# A minibinder interface on a MerR family regulator

The target was a MerR family transcriptional regulator from Actinomycetes, represented by a sequence that may cover only one domain. Its site was a largely helical surface, with a nonpolar patch of leucine, proline and alanine leading on to a helix bearing polar and charged side chains.

Target sequence: MLIGELADRAGTTVKAVRYYERRGLLHPRRAANGYRHYDESAVGRVGNIRLLLSLGLTTDDVRSFLPCLDLDVAGAILCPASADVITRRLSEVEEKIADLDGVRQRLLAALKDTQATPATRS

Starting minibinder, 63 residues: NSKGLTKKERKRLRLLREVYILRKERVEEILKKDPGHKHAKMYREWIKANAKKAKEIKEFLAQ

Structure prediction before any mutation:
């Protein structure tokens, strides 16, 4: 298939597909006529790239386990080469959750303190 | 041995081990549902690789 069909089927834009190619995440084949040609596996590969980027991985992260991207659904997440990157990202997210929980606790405490001092206004 | 690790480094290794275990279990589930999966040979190697890494981390942390 040509790049326009690939972008459409993967739910993205030609610009995004070209960006993935520039970052080394996608490699089209040249057909006998010289045009870039993508097979059916490319739809899944672009889908995997989009999913991983949506989870906060960088294009450099995704490139570090490139062979896993040609696998079936979730293959990129399940292959051994992605474990370190997934774990790093999970740890980063856990730190953000702890920070936000800290803010939540401070807001709850402020509400309780407001309730504790209404009698001191004269 | 693991005696030289900070608390944060030890926590990171425990998380990494858990990730290897979850991935091994998920690949096993895929093969159980579809023993003739087109990638089945590679997935069996992944099961072995994830298990080996999880065991290595466990043994390192026990030292």
């Amino acid at each position: 298939m040509l790049i326009g069909e690939l972008a459409d089927r993967a739910g993205t834009t030609v610009k995004a597909v070209r960006y993935y190619e520039r970052r080394g995440l996608l490699h089209p084949r040249r057909a006998a006529n010289g045009y870039r040609h993508y097979d059916e596996s490319a739809v899944g590969r672009v889908g995997n790239i989009r999913l991983l980027l949506s989870l906060g991985l960088t294009t450099d992260d995704v490139r570090s386990f490139l062979p896993c991207l040609d696998l079936d659904v979730a293959g990129a997440i399940l292959c051994p080469a992605s474990a370190d990157v997934i774990t790093r990202r999970l740890s980063e997210v856990e730190e953000k959750i702890a920070d936000l929980d800290g803010v939540r606790q401070r807001l709850l405490a402020a509400l309780k303190d407001t309730q504790a001092t209404p009698a001191t206004r004269s | 041995n693991s005696k030289g690790l900070t608390k944060k480094e030890r926590k990171r290794l425990r998380l990494l081990r858990e990730v290897y275990i979850l991935r091994k279990e998920r690949v096993e589930e895929i093969l159980k549902k579809d023993p003739g999966h087109k990638h089945a040979k590679m997935y069996r190697e992944w099961i072995k690789a994830n298990a080996k890494k999880a065991k290595e981390i466990k043994e390192f942390l026990a030292q």

All structures and binding outcomes described here were predicted by computer, and none was measured.

In the starting model, the binder's first helix ran along the site. Its Lys8 formed a salt bridge with target Glu95, and its Arg12 lay against target Arg88. Binder Leu15, Leu16, Val19 and Tyr20 together covered target Ala83, Thr87, Leu90 and Ser91, while binder Arg23, Arg26 and Val27 gathered around target Leu78. From the connecting loop and second helix, binder Lys38 paired with target Asp72, and binder His39, Met42 and Trp46 met target Leu71. Each variant was made from, and compared with, the best design up to that point, called the working design. All changes were in the binder.

## Contacts around the middle of the site

Introducing p.Ala49Tyr was predicted to raise binding to the target. This second-helix position rested against target Pro80 both before and after the change. Aromatic rings stack well on proline, so tyrosine may have covered it more fully than a methyl group could. The pose shifted, and binder Arg23 lost its hydrogen bond to the backbone of target Leu78. The variant became the working design.

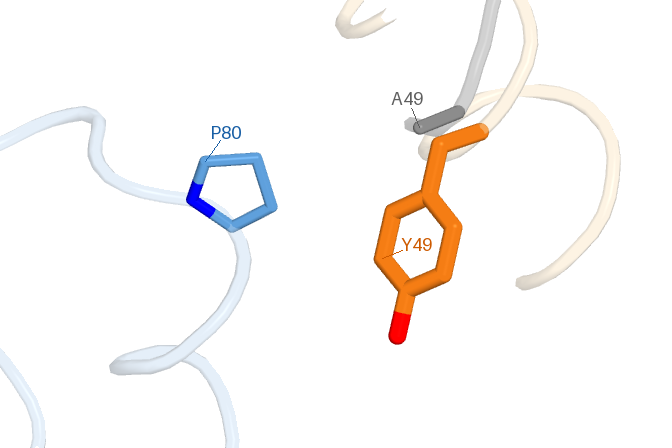
The p.Ala49Tyr change beside target Pro80, with the old side chain in gray, the new one in orange and the target in blue. Each close-up shows one of several predicted models, with close polar atoms joined by dashes; the text goes by what most predictions agree on, which may be fewer bonds.

With p.Val19Tyr, predicted affinity diminished relative to the working design. The first-helix valine had only grazed target Ala83, Thr87 and Leu90, whereas tyrosine settled against the latter two. The binder moved, and its Arg23 regained the backbone bond to target Leu78. The ring may have made these contacts at the expense of the overall fit, and valine was kept.

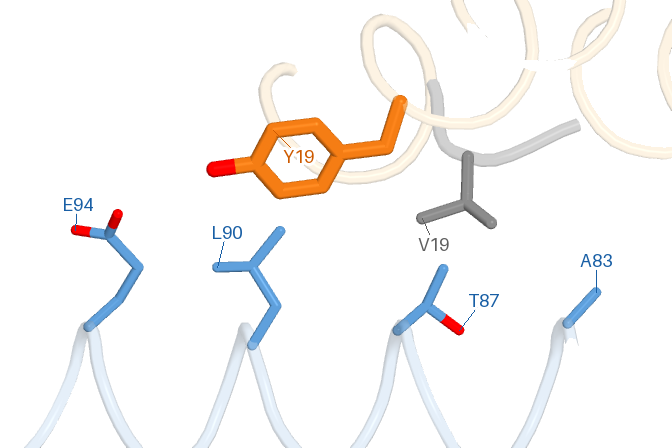
The p.Val19Tyr change with target Ala83, Thr87, Leu90 and Glu94.

It seemed from the prediction that p.Arg26Tyr left affinity lower. Both side chains leaned on target Leu78 from the first helix, although the pose shifted. The contacts did not explain the loss, and the change was dropped.

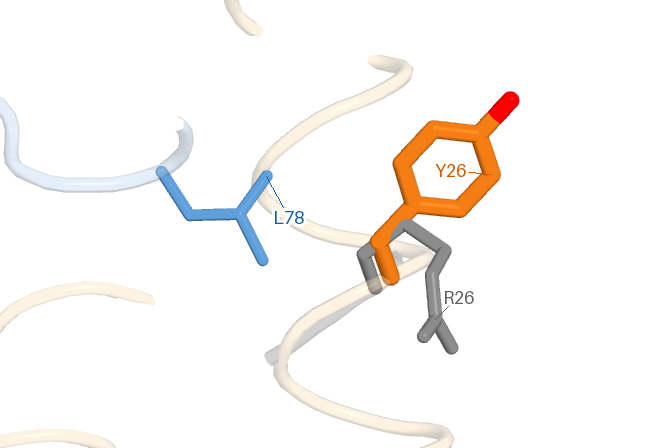
The p.Arg26Tyr change beside target Leu78.

The binder carrying p.Lys24Ala fell far short of the working design in predicted binding. Binder Lys24, in the first helix, had made no consistent contact with the target, yet the variant could not be placed reliably. The lysine may have supported the binder's own structure, but the interface offered no explanation.

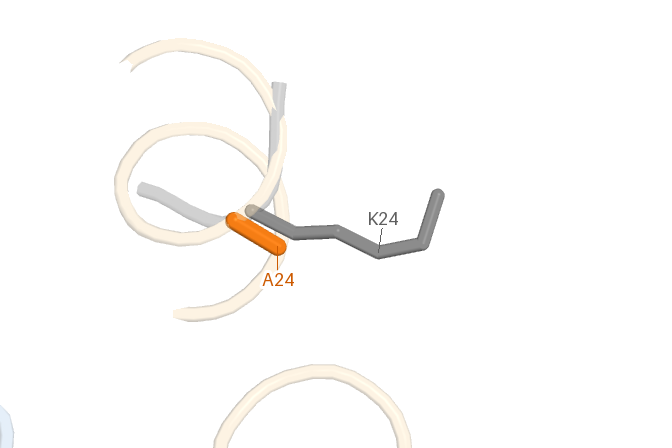
The p.Lys24Ala variant laid onto the earlier pose, with no target residue near enough to be drawn.

The binder was next altered by p.Lys8Arg, p.Leu15Lys and p.Tyr20Phe, and its predicted grip was greatly loosened. In the first helix, Lys8 had paired with target Glu95, binder Leu15 had nestled among target Thr87, Leu90, Ser91 and Glu94, and binder Tyr20 had covered target Ala83. No dependable pose emerged for the variant. Putting a charge in place of the leucine was the least conservative step, though its effect could not be separated from the others.

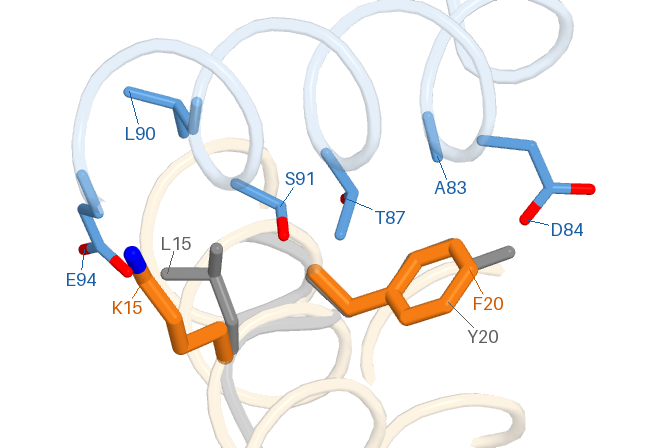
The p.Leu15Lys and p.Tyr20Phe changes laid onto the earlier pose, near target Ala83, Thr87, Leu90 and Ser91.

## Position 23, the second helix and their surroundings

Introducing p.Arg23Met, p.Tyr49Phe and p.Asn50Asp together was predicted to raise binding greatly. Binder Arg23 had hydrogen-bonded to target Ser82 and the backbone of target Ile77 and Cys79. In a shifted pose, methionine gave up those bonds, kept the contacts with target Leu78 and Ala83, and also reached target Pro80. Binder Phe49 stayed on that proline, and binder Asp50 brushed it where asparagine had made no lasting contact. A flexible nonpolar side chain may have suited this patch better than a charge that is costly to remove from water, but no single change could be credited. All three were carried forward in the new working design.

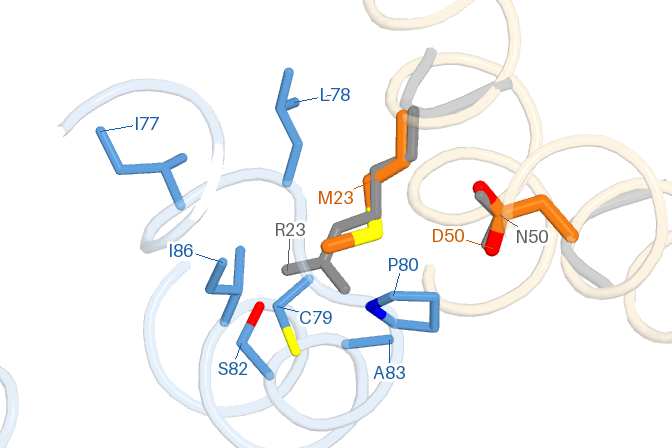
The p.Arg23Met and p.Asn50Asp changes with target Ile77, Leu78, Cys79, Pro80, Ser82 and Ala83.

For p.Tyr43Leu, computed affinity was sharply diminished. The second-helix tyrosine had only skimmed target Asp72 and Gly75, and leucine held no regular contact. As the pose shifted, binder Arg12 lost target Arg88 and binder Val19 lost target Thr87. These distant losses suggested that the ring helped to orient the binder as a whole.

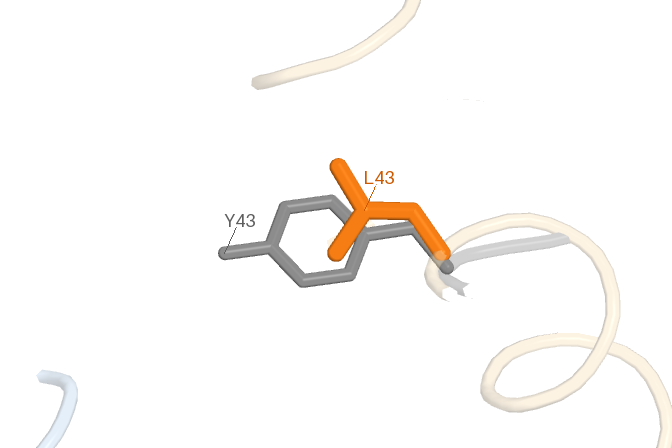
The p.Tyr43Leu change, with the old binder laid onto the new pose and no target residue close enough to be drawn.

The p.Trp46Val change appeared to leave predicted affinity far lower. From the second helix, tryptophan had spanned target Leu71, Gly75, Leu78, Cys79 and Pro80, whereas the valine variant had no trustworthy placement. A small branched side chain probably could not replace the broad nonpolar face of the indole ring.

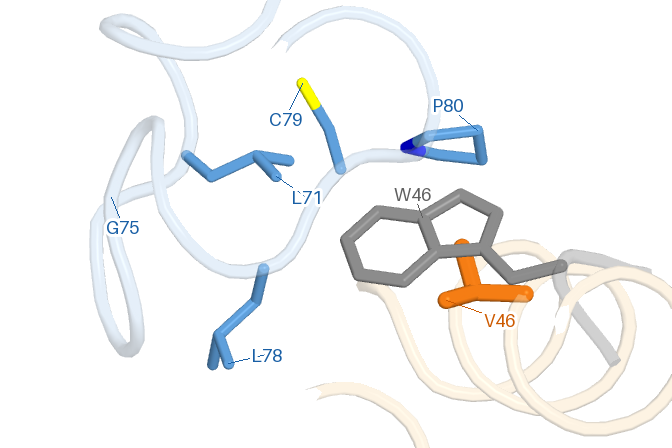
The p.Trp46Val change with target Leu71, Gly75, Leu78, Cys79 and Pro80.

A variant carrying p.Arg12Gly, p.Tyr20Ala and p.Arg26Pro underperformed the working design by a wide margin in modelled binding. The original first-helix residues had met target Arg88, Ala83 and Leu78, respectively, and without them the binder's position was uncertain. Glycine and proline both tend to destabilize helices, so damage to the fold may have compounded the loss of contact surface.

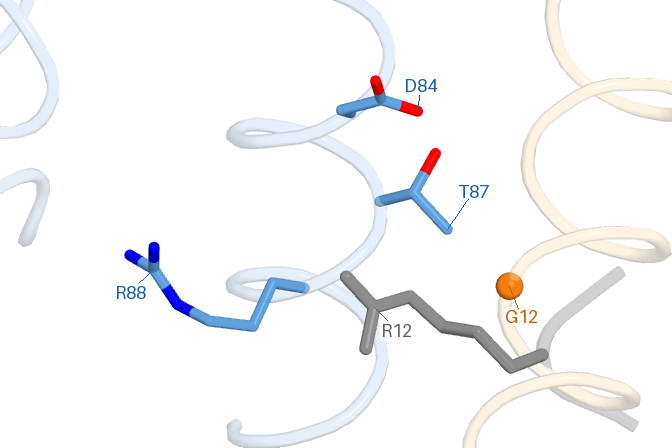
The p.Arg12Gly change laid onto the earlier pose, with target Asp84, Thr87 and Arg88.

When the binder was altered by p.Trp46Ile, its computed hold was much loosened. Of the broad patch that tryptophan had covered, isoleucine reached only target Pro80. The pose shifted, bringing binder Val19 against target Ile86 but parting binder His39 from target Leu71. Together with the valine result, this implied that position 46 needed size and shape as well as hydrophobicity.

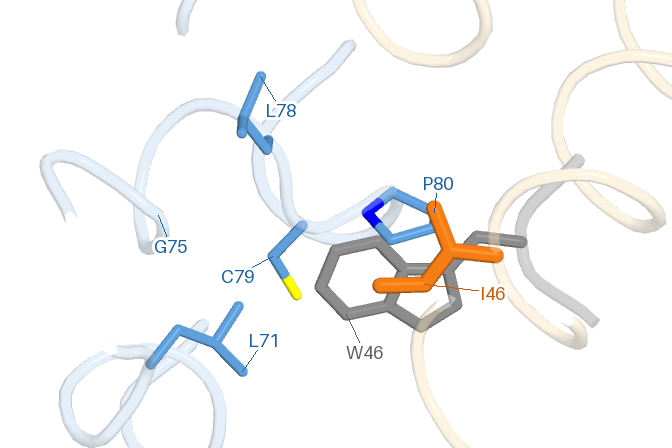
The p.Trp46Ile change among target Leu71, Gly75, Leu78, Cys79 and Pro80.

## The first helix and the connecting loop

Introducing p.Val19Ile, p.Arg26Lys and p.Val27Ile was predicted to lower binding. Binder positions 26 and 27 both remained against target Leu78, while binder position 19 kept target Ala83 but lost target Thr87. The extra bulk of the isoleucines brought no new partners and may have fitted less well, although neither was tested alone.

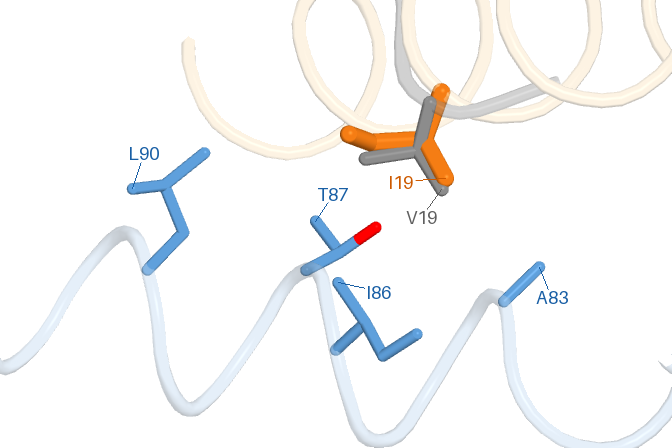
The p.Val19Ile change with target Ala83, Ile86, Thr87 and Leu90.

With p.Arg12Lys, p.Tyr20Ala and p.Arg26His, expected affinity fell far below that of the working design. The former contacts with target Arg88, Ala83 and Leu78 could not be followed, because the variant found no convincing pose. Since the loss occurred here without glycine or proline, the recurring removal of binder Tyr20 became a suspect, but both variants lacking it had also replaced the same two arginines.

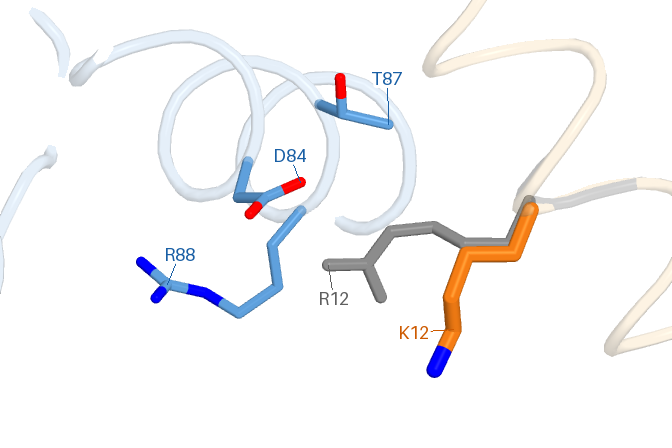
The p.Arg12Lys change laid onto the earlier pose, near target Asp84, Thr87 and Arg88.

On its own, p.Met23Ile seemed to leave modelled affinity much lower. Isoleucine preserved the contacts with target Leu78 and Ala83 but no longer reached target Pro80. The two side chains are similar in volume and both nonpolar, so the difference probably lay in the reach and flexibility of unbranched methionine.

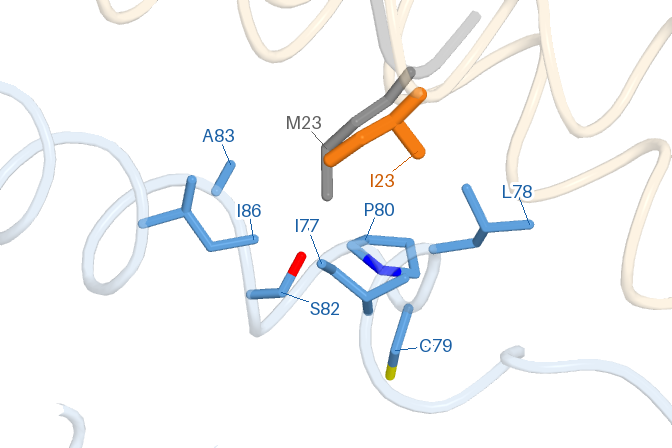
The p.Met23Ile change with target Leu78, Pro80, Ala83 and their neighbors.

The binder carrying p.His39Asn roughly matched the working design in predicted binding. The loop histidine had rested on target Leu71, which asparagine touched only lightly. Close contact from this position therefore seemed dispensable, but with no clear gain the histidine was kept.

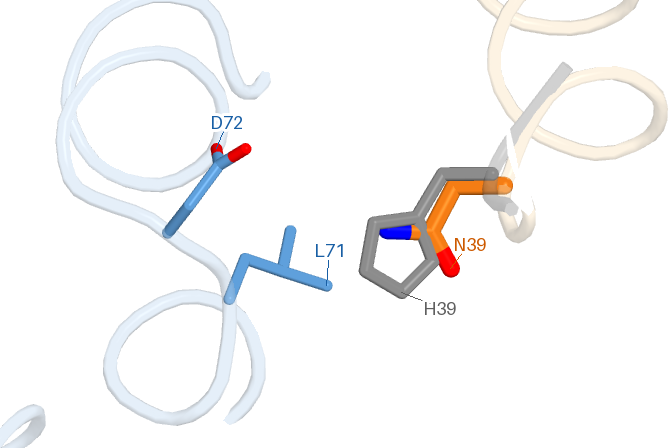
The p.His39Asn change beside target Leu71 and Asp72.

The binder was then altered by p.Arg26Lys alone, and its predicted grip stayed about as it was. Lysine lay against target Leu78 as arginine had, plausibly because both offer a long aliphatic stem. This pointed to the isoleucines at binder positions 19 and 27, or to the combination, as the source of the earlier loss involving this change. The working design retained arginine.

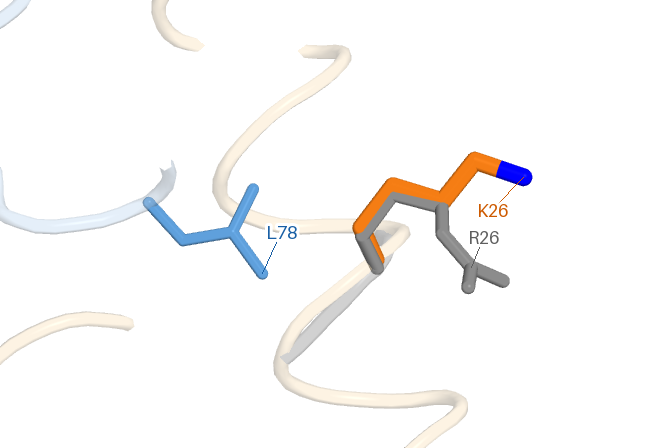
The p.Arg26Lys change beside target Leu78.

## Both helices and the margins of the interface

Introducing p.Lys8Asn, p.Arg12Asp and p.Trp46Ile was predicted to lower binding severely. The changes removed the charged partner of target Glu95, the side chain lying along target Arg88, and the ring covering the patch around target Leu78. The resulting complex could not be modelled with confidence. Because p.Trp46Ile had caused a large predicted loss by itself, little could be inferred about the other two.

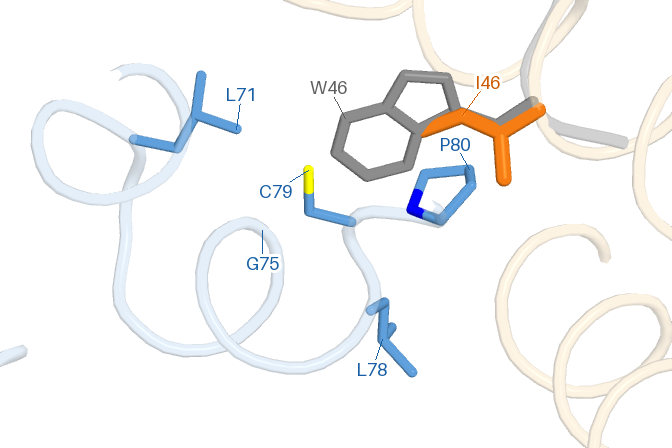
The p.Trp46Ile change laid onto the earlier pose, with target Leu71, Gly75, Leu78, Cys79 and Pro80.

For p.Glu18Leu, p.Asp50Phe and p.Lys53Met, computed affinity was greatly diminished. Position 18 in the binder's first helix had no stable target partner before or after. In its second helix, Phe50 met target Leu51 in place of aspartate's faint contact with target Pro80, and binder Met53 grazed target Leu71 and Val73 where lysine had held no contact. The binder adopted a different pose, suggesting that added nonpolar surface had encouraged another, less favorable arrangement.

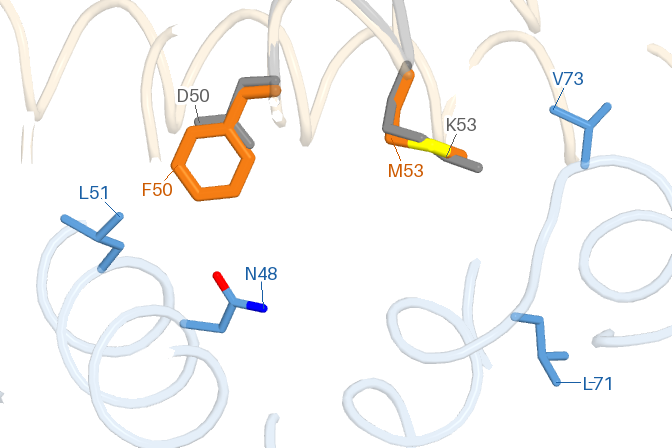
The p.Asp50Phe and p.Lys53Met changes with target Asn48, Leu51, Leu71 and Val73, the old binder laid onto the new pose.

It appeared that p.Val19Ile, p.Met23Ile and p.Arg26Lys left predicted affinity far lower. Binder position 19 kept target Ala83 and exchanged target Thr87 for Leu90, binder position 23 again lost target Pro80, and binder Lys26 stayed on target Leu78. Binder Leu15 also parted from target Ser91. Judging from the single changes, p.Met23Ile could have been enough to account for the result.

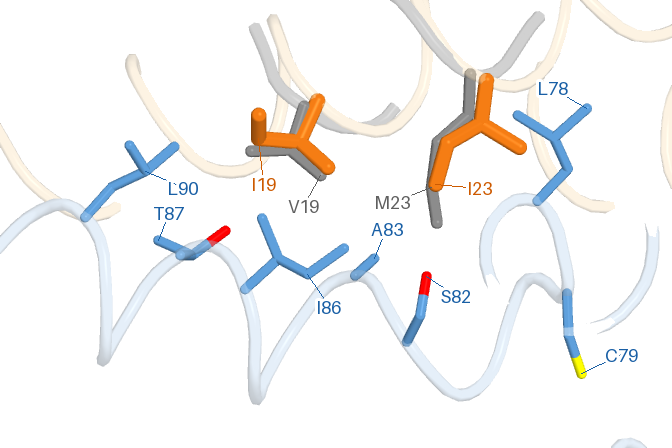
The p.Met23Ile and p.Val19Ile changes with target Leu78, Ala83, Ile86, Thr87 and Leu90.

A variant carrying p.Met23Ile, p.Glu45Lys and p.Lys53Met trailed far behind the working design in expected binding. Binder Met23 had bridged target Leu78, Pro80 and Ala83, whereas neither second-helix residue had consistently engaged the target. No reliable pose was obtained. The loss of Met23 was again the likeliest cause, though the altered surface charge may have contributed.

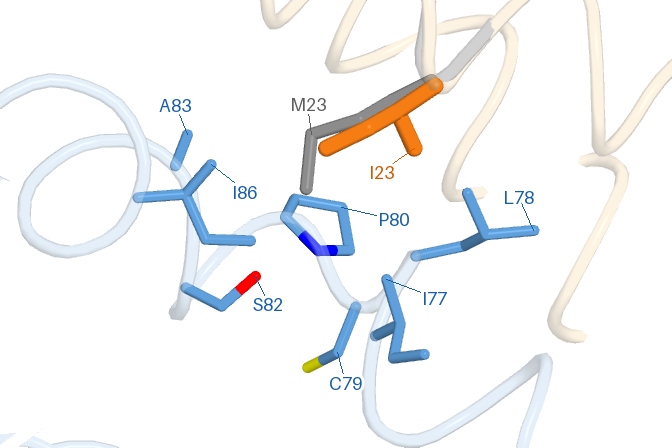
The p.Met23Ile change laid onto the earlier pose, with target Leu78, Pro80, Ala83 and their neighbors.

## The interface as a whole

The best design was the one produced by p.Arg23Met, p.Tyr49Phe and p.Asn50Asp. It differed from the start by p.Arg23Met, p.Ala49Phe and p.Asn50Asp, was predicted to bind far better, and had a confidently modelled interface.

Final sequence: NSKGLTKKERKRLRLLREVYILMKERVEEILKKDPGHKHAKMYREWIKFDAKKAKEIKEFLAQ

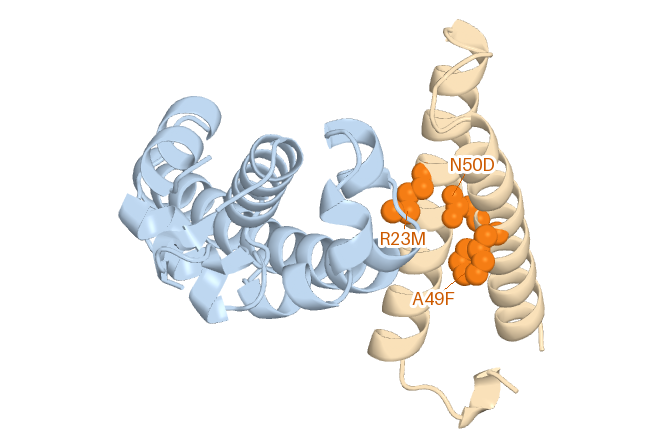
The final complex, with the target in pale blue, the binder in pale orange and side chains differing from the start as orange spheres.

The predictions favored a binder that enclosed target Leu78, Pro80 and Ala83 with well-shaped nonpolar side chains. The clearest preferences were for the broad ring of tryptophan at binder position 46 and flexible methionine at 23, supported by an aromatic ring at 49. Compact valine was preferred at binder position 19, and either arginine or lysine served at 26, while loop position 39 tolerated asparagine. The favored binder also retained Leu15, Leu16, Tyr20 and Val27 on its contact face, Met42 on target Leu71, Arg12 on target Arg88 and Lys8 opposite target Glu95, although none of these was tested singly.

The predictions argued against branched aliphatic replacements at binder positions 23 and 46 and against tyrosine at 19 or 26. On the weaker evidence of combined changes, they also disfavored a charge at 15, helix-breaking residues in the first helix and extra nonpolar surface at the margins. Finally, they favored keeping binder Lys24 and Tyr43, which made little or no contact with the target but whose replacement brought large losses in predicted binding.